# Fitting an antibody to acylphosphatase

The binder, an antibody Fv, covers a surface of loops, strands and helix on acylphosphatase from Phlebobranchia. The patch is rich in lysine and arginine, with some hydrophobic side chains among them.

Target sequence: MGSIKKLNFEVCGKVQGVFFRKHTKKTCDKHGVAGWVLNTKGGTVQGFLEGSQQSVSKVKNWLKSVGSPKSRIDKCTFYNECTVDTKSLTQFSIITEKTEVERRTFKT

Starting design: VH: EVQLQQSGAEVVRSGASVKLSCTASGFTLTDFIMHWVKQRPEKGLEWIGWIDEDGSTNYVPKFQGKATMTADTSSNTAYLQLSSLTSEDTAVYYCNAVEEPDIEGLVYWGQGTLVTVSA VL: DIVMTQSQKFMSTSVGDRVSITCKASQNIRKYLAWYQQKPGQSPKLMIYSASNRYTGVPDRFTGSGSGTDFTLTISNMQSEDLADYFCQQDYGIDETFGAGTKLELK

In silico complex, binder last:
């Protein structure tokens, strides 16, 4: 029985306008990690990961040490990290202004 | 043939707005980050900002409120709107498409659009 | 704001010469530096990216070097078609900036 890891992340640096969210999705899809990622108005990238501990660990390493080819990662923070019995999400999604209405229905 | 085709020259009155277009042929706009660049002979090249594959934008501070970048994926076209025009806005404006790097990433430039602001 | 300084606005040269154009960044930008060529009436053309990598189709007589704050574009065996304005550009910062340019002219 595998435990499901959940966490939020925030990446600071030159991480917008460099395909960072697209590469985050590719990396999550490769490892079977569900969640979401978005650009903040403050110039950072934030998101949520949900998956096996092994798969989430691989995505965490990518987020803090690799990033997209043109990105510059200055800081990567993980928070709200916990373990649960079941996944609540089935896919990894990029959140944009067009999808903000749907995202707001899950905020609280 | 791969190209970025920009809209024609504009002569506009001070205080008005103008909307410039940049249409991609031979590639899909959403595979690229679109940059806009202003050029005046005495001031050189000034980077305005970018609009990414999902419609998010970044503007340098001096263009915040002056420039608005949008994109229409159905027409494969990016737009730059300039508002409250003054003589300082008289320039050539370029669109510049930058691909996600696989090896080096493709880089395309439009031919430029001259905007002339008249009193 | 990262300021890119090209100290020489004009450089006089002859066909066959070795020409070096310099660009200085106001802070460490590692290798986040590109060189562009622009001829009258044309859009900029990317020549060098990441400080030292030639873009597709750029002749090997063009060489980029440097890192940190000091960068050089070298043209060996200068040709008449190389007469143009040359700009450096940084993409290290959130907001990208260009140098003011260096124009190559015949002696």
């Amino acid at each position: 029985m595998g435990s499901i890891k959940k966490l939020n992340f925030e990446v600071c640096g030159k991480v917008q306008g460099v395909f960072f969210r697209k590469h985050t999705k590719k990396t999550c899809d490769k490892h079977g990690v569900a969640g979401w990622v978005l650009n903040t108005k403050g110039g950072t990238v934030q998101g949520f990961l949900e998956g096996s501990q092994q798969s989430v660990s691989k995505v965490k390493n990518w987020l803090k040490s690799v990033g997209s080819p043109k990105s510059r990662i200055d800081k990567c923070t993980f928070y709200n990290e916990c373990t649960v019995d079941t996944k609540s999400l089935t896919q990894f999604s990029i959140i944009t202004e067009k999808t903000e209405v749907e995202r707001r229905t899950f905020k609280t | 043939e791969v190209q970025l085709q920009q809209s024609g020259a504009e002569v506009v009155r001070s205080g008005a707005s103008v909307k410039l277009s940049c249409t991609a042929s031979g590639f899909t706009l959403t595979d690229f980050i679109m940059h806009w660049v202003k050029q005046r002979p005495e001031k050189g090249l000034e980077w305005i900002g970018w609009i990414d594959e999902d419609g998010s934008t970044n503007y340098v501070p001096k263009f915040q409120g002056k420039a608005t970048m949008t994109a229409d994926t159905s027409s494969n076209t990016a737009y730059l709107q300039l508002s409250s025009l003054t003589s300082e806005d008289t320039a050539v404006y370029y669109c510049n498409a930058v691909e996600e790097p696989d090896i080096e990433g493709l880089v395309y430039w439009g031919q430029g659009t001259l905007v002339t602001v008249s009193a | 704001d990262i300021v890119m300084t090209q100290s020489q606005k004009f450089m006089s040269t002859s066909v066959g010469d070795r020409v070096s154009i310099t660009c200085k960044a106001s802070q460490n930008i590692r290798k986040y530096l590109a060189w562009y060529q622009q001829k009258p009436g044309q859009s900029p053309k990317l020549m060098i990216y990441s400080a030292s990598n030639r873009y597709t189709g750029v002749p090997d007589r063009f060489t980029g070097s440097g890192s940190g704050t000091d960068f050089t574009l070298t043209i060996s065996n200068m040709q008449s078609e190389d007469l143009a304005d040359y700009f450096c550009q940084q993409d290290y910062g959130i907001d990208e900036t260009f140098g003011a340019g260096t124009k190559l002219e015949l002696k």

All structures and binding outcomes here are computational estimates, and none has been measured. H: and L: mark the binder's heavy and light chains, and unprefixed residues belong to the target. Numbering runs sequentially along each chain. Each variant is compared with the parent, the best design so far.

## 1. What do H:D54->Y, H:P101->T and H:D102->E do together?

Prediction: This variant binds much more tightly and becomes the parent. In CDR-H2, H:Y54 gives up the aspartate's salt bridge to R21 but still lies against R21 and T96, and now reaches K22 and I94. Nearby, H:S56 gains a hydrogen bond to R21. In CDR-H3, H:P101 rested on P69 and K70, whereas H:T101 and H:E102 only graze P69. The tyrosine's broader coverage may matter, but this variant cannot apportion credit.

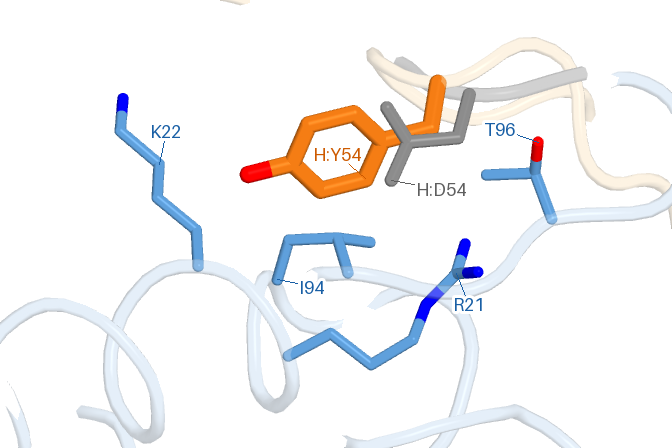
H:D54->Y beside R21, K22, I94 and T96, with the old side chain gray, the new one orange and target residues blue. Throughout, dashed lines are the polar contacts of just the one model drawn; the text goes by what most predictions agree on, which may be fewer bonds.

## 2. How does H:E100->Y in CDR-H3 fare?

Prediction: Binding is about the same, and the parent stays. The glutamate contacts F19, forms a salt bridge with K22 and hydrogen-bonds to H23. Tyrosine lies against V18, F19 and K70 instead, so nonpolar contact may offset the lost polar bonds.

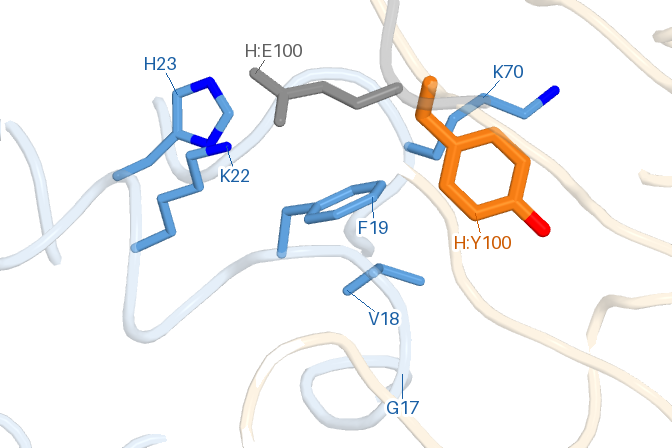
H:E100->Y with V18, F19, K22, H23 and K70.

## 3. What follows from L:N53->S in CDR-L2?

Prediction: No real change is expected. Neither side chain makes lasting contact with the target, and the mutation is dropped.

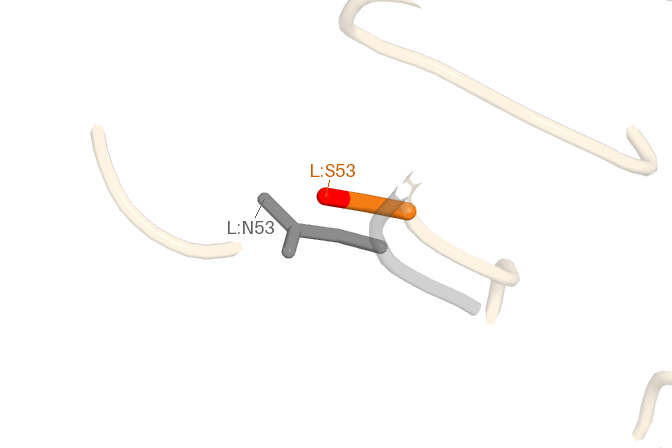
L:N53->S, with no target residue close enough to draw.

## 4. What happens with H:F32->N, H:D52->L and L:Y92->L?

Prediction: The combination is expected to hurt badly and is discarded. No reliable bound arrangement emerges. In the parent, H:F32 (CDR-H1) brushes F19, H:D52 (CDR-H2) forms a salt bridge with R21, and L:Y92 (CDR-L3) lies against R72 and bonds to it through the backbone. Any of the three mutations could be responsible.

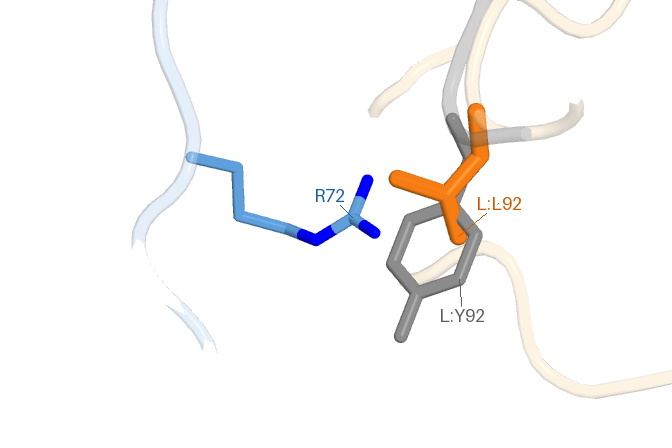
L:Y92->L near R72, with the variant laid onto the parent's pose.

## 5. What is the effect of H:I33->V in CDR-H1?

Prediction: Affinity holds roughly level, so isoleucine stays. The shorter valine loses contact with G17 but keeps F19, suggesting that touching G17 from here adds little.

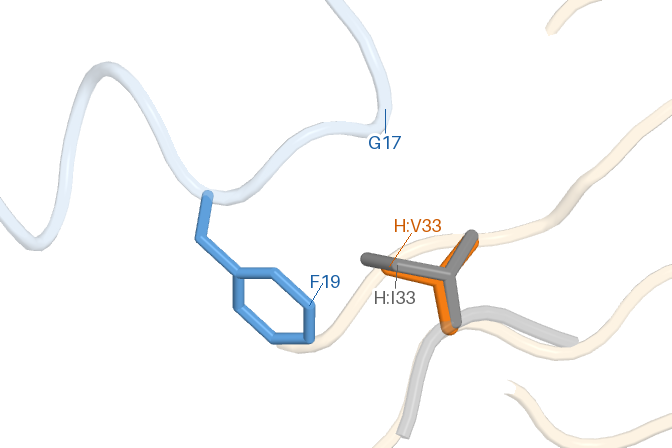
H:I33->V next to G17 and F19.

## 6. What about H:Y54->D in CDR-H2?

Prediction: The variant binds more weakly and is set aside. Aspartate restores the R21 salt bridge and keeps T96, but contacts with K22 and I94 disappear, as does the H:S56 bond to R21. A few contacts gained elsewhere do not compensate. This reversal isolates the tyrosine as a contributor, probably because its ring covers more surface.

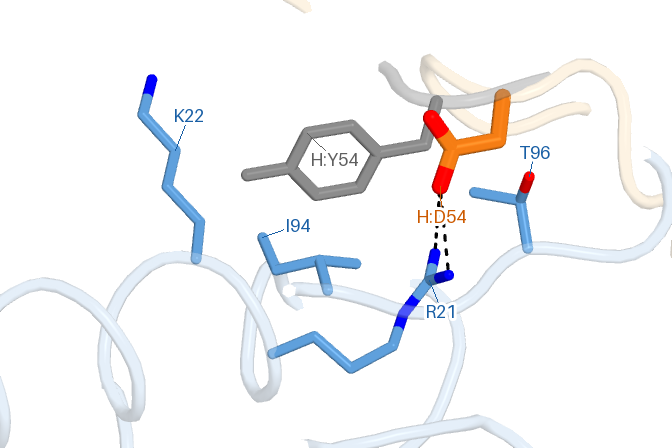
H:Y54->D among R21, K22, I94 and T96.

## 7. Where does H:D52->F in CDR-H2 lead?

Prediction: Binding is far weaker, and the parent stands. Phenylalanine cannot form the salt bridge to R21, and the model finds no convincing complex. Lost charge, added bulk or both may be responsible. The leucine in variant 4 also removes this charge.

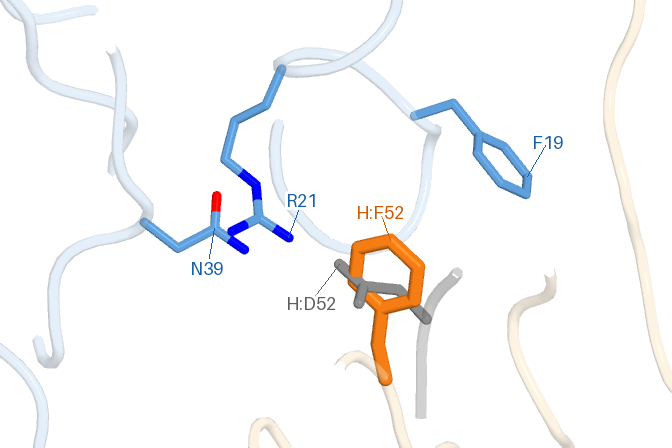
H:D52->F with F19, R21 and N39.

## 8. What does H:F32->Y do in CDR-H1?

Prediction: The added hydroxyl is expected to help, and this variant becomes the parent. Either ring only skims F19, so direct contact does not explain the gain. Elsewhere, H:I33 picks up V18, H:V98 meets K70 and H:E99 gains a backbone hydrogen bond to K70. The tyrosine may act by settling the neighboring loops.

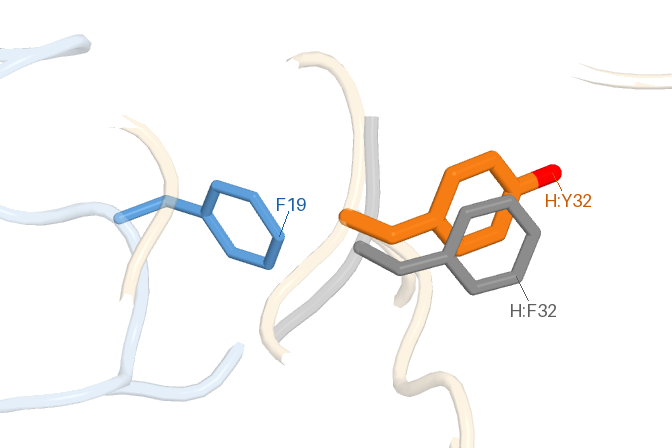
H:F32->Y beside F19.

## 9. How does H:W50->T in CDR-H2 compare?

Prediction: The variant binds less tightly, so tryptophan is retained. Its broad ring lies against Q16 and G17, while threonine hardly reaches G17. CDR-H3 also loses the H:E99 bond to K70 and the H:E102 contact with P69. Glycine leaves the target's backbone exposed, which plausibly suits a large, flat partner.

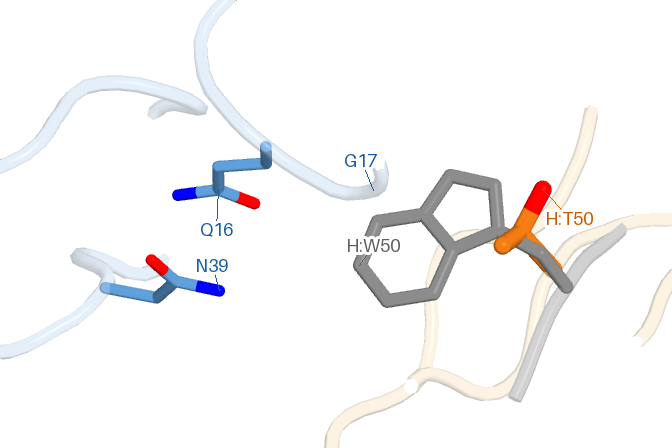
H:W50->T near Q16, G17 and N39.

## 10. What comes of H:Y54->K in CDR-H2?

Prediction: A large loss of affinity is expected, and the mutation is dropped. Lysine still touches R21 and I94 but loses K22 and T96. Like aspartate, it covers less than tyrosine, and its positive charge beside R21 probably adds repulsion.

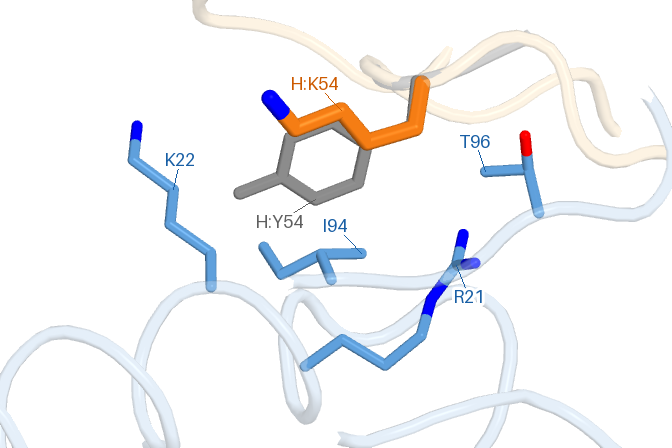
H:Y54->K with R21, K22, I94 and T96.

## 11. What happens with H:S56->D in CDR-H2?

Prediction: This variant binds more tightly and is the new parent. Serine's hydrogen bond to R21 becomes a salt bridge. The aspartate also contacts T96 and E97 and hydrogen-bonds to the E97 backbone. These gains appear to outweigh the nearby negative charge of E97 and the lost contact between H:Y54 and K22.

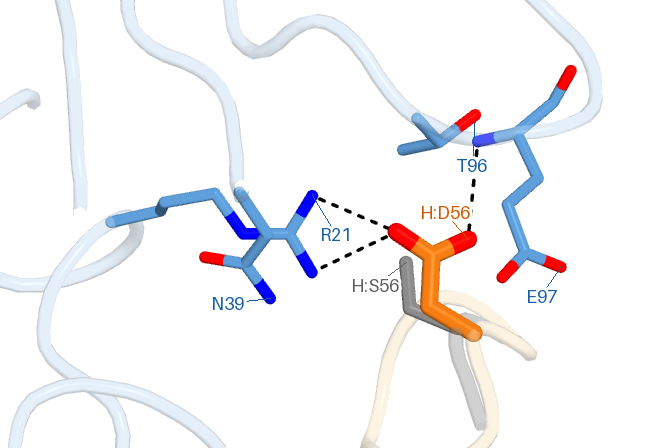
H:S56->D with R21, N39, T96 and E97.

## 12. How does L:I94->V in CDR-L3 fare?

Prediction: Binding is essentially unchanged, and isoleucine stays. It makes only glancing contact with K14, G42 and G43, and valine just brushes K14, so there seems little to lose.

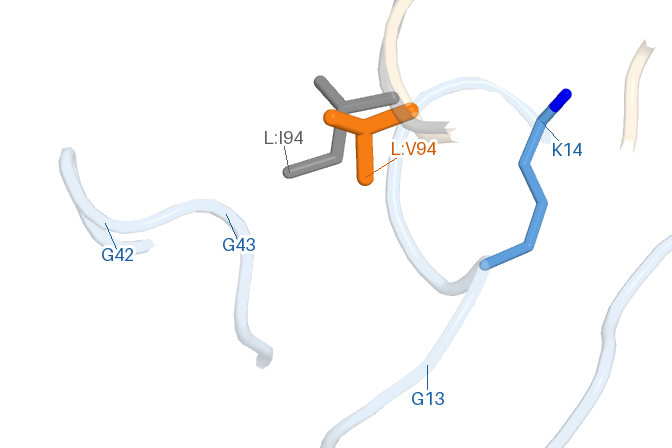
L:I94->V near K14, G42 and G43.

## 13. What do H:W50->F, H:E53->L and H:D56->K do in CDR-H2?

Prediction: Together they are expected to hurt greatly, and none is kept. H:F50 preserves contact with Q16 and G17, and H:L53 keeps F19 while adding K22. H:K56 abandons R21, T96 and E97 for N39, bonding to its backbone, and H:I33 loses V18. Removing two acids and adding a base near R21 is a plausible cause, though no mutation is isolated.

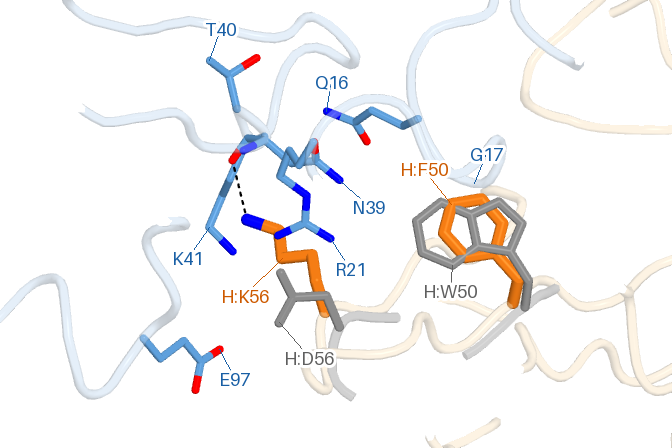
H:D56->K and H:W50->F with Q16, G17, R21, N39 and E97.

## 14. What is the effect of H:E102->K in CDR-H3?

Prediction: The charge reversal makes little difference and is not adopted. Glutamate rests on P69, whereas lysine only grazes K70. Backbone bonds to K70 from H:E99, H:T101 and H:I103 give way to one from H:E104. Meanwhile, H:I103 meets P69 and H:D31 forms a salt bridge with K22, so the rearrangements may cancel out.

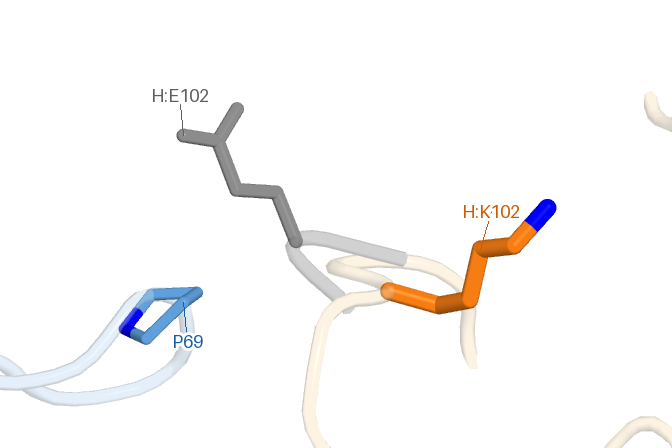
H:E102->K beside P69.

## 15. What follows from L:D91->N in CDR-L3?

Prediction: Affinity stays about level, and the parent is kept. Both residues hydrogen-bond to K14 through the backbone, which likely explains why the charge is dispensable.

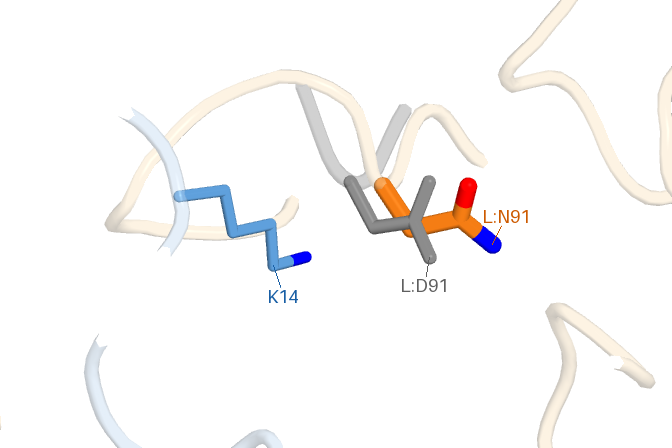
L:D91->N next to K14.

## 16. How does L:Y32->F in CDR-L1 compare?

Prediction: The variant binds about as well as the parent, which remains in place. Both rings lie against R72, suggesting that the hydroxyl contributes little.

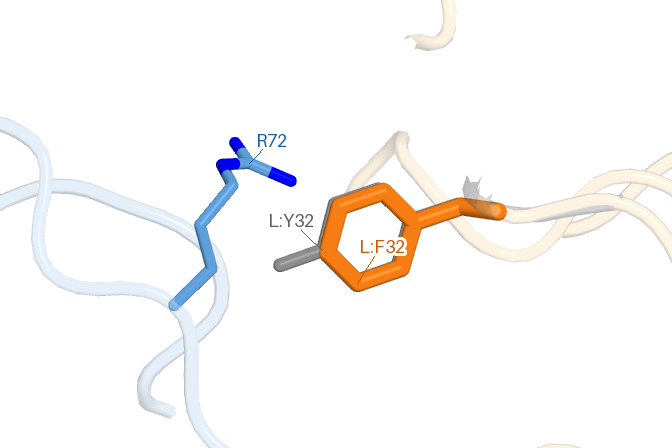
L:Y32->F beside R72.

## 17. What happens with H:D52->L, H:V98->I and L:Y92->H?

Prediction: The variant binds far more weakly and is discarded, with no dependable binding geometry found. In the parent, these positions hold R21 (from CDR-H2), K70 (from CDR-H3) and R72 (from CDR-L3), respectively. Losing H:D52 is the common thread with variants 4 and 7, although the other mutations may contribute.

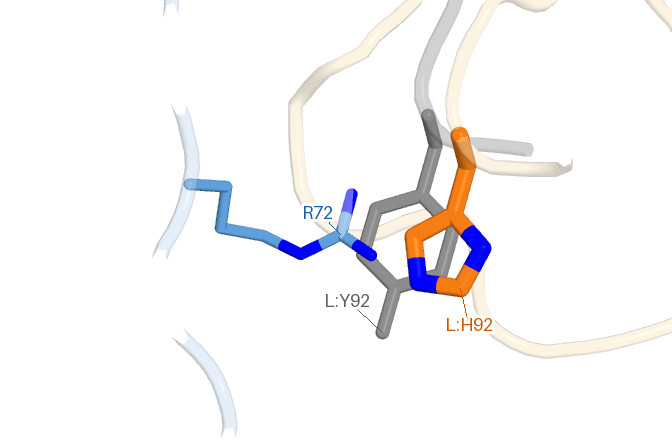
L:Y92->H near R72.

## What does this target want from a binder?

The best design is variant 11, predicted to bind much more tightly than the start. It carries H:F32->Y, H:D54->Y, H:S56->D, H:P101->T and H:D102->E.

Final design: VH: EVQLQQSGAEVVRSGASVKLSCTASGFTLTDYIMHWVKQRPEKGLEWIGWIDEYGDTNYVPKFQGKATMTADTSSNTAYLQLSSLTSEDTAVYYCNAVEETEIEGLVYWGQGTLVTVSA VL: DIVMTQSQKFMSTSVGDRVSITCKASQNIRKYLAWYQQKPGQSPKLMIYSASNRYTGVPDRFTGSGSGTDFTLTISNMQSEDLADYFCQQDYGIDETFGAGTKLELK

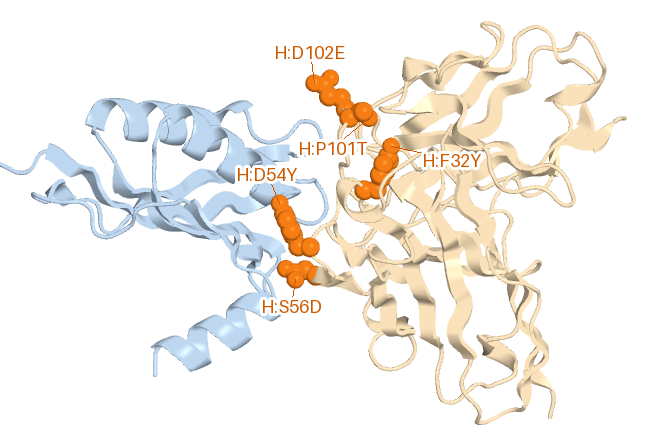
The final complex, with the target pale blue, the binder pale orange and side chains that differ from the start as orange spheres.

The predictions favor a CDR-H2 built around R21, with aspartates at H:52 and H:56 forming salt bridges and tyrosine at H:54 covering R21, I94 and T96. They also favor a large aromatic at H:50 over Q16 and G17, and tyrosine at H:32, whose benefit seems indirect.

CDR-H3 holds K70 largely through backbone bonds, and it tolerates tyrosine at H:100 or lysine at H:102. The light chain meets R72 with aromatic rings at L:32 and L:92, and K14 with backbone bonds and a salt bridge from L:E96. Conservative changes at H:33, L:32, L:91 and L:94 make little predicted difference.

The predictions argue against hydrophobic replacements for H:D52, a small side chain at H:50 and positive charge near R21.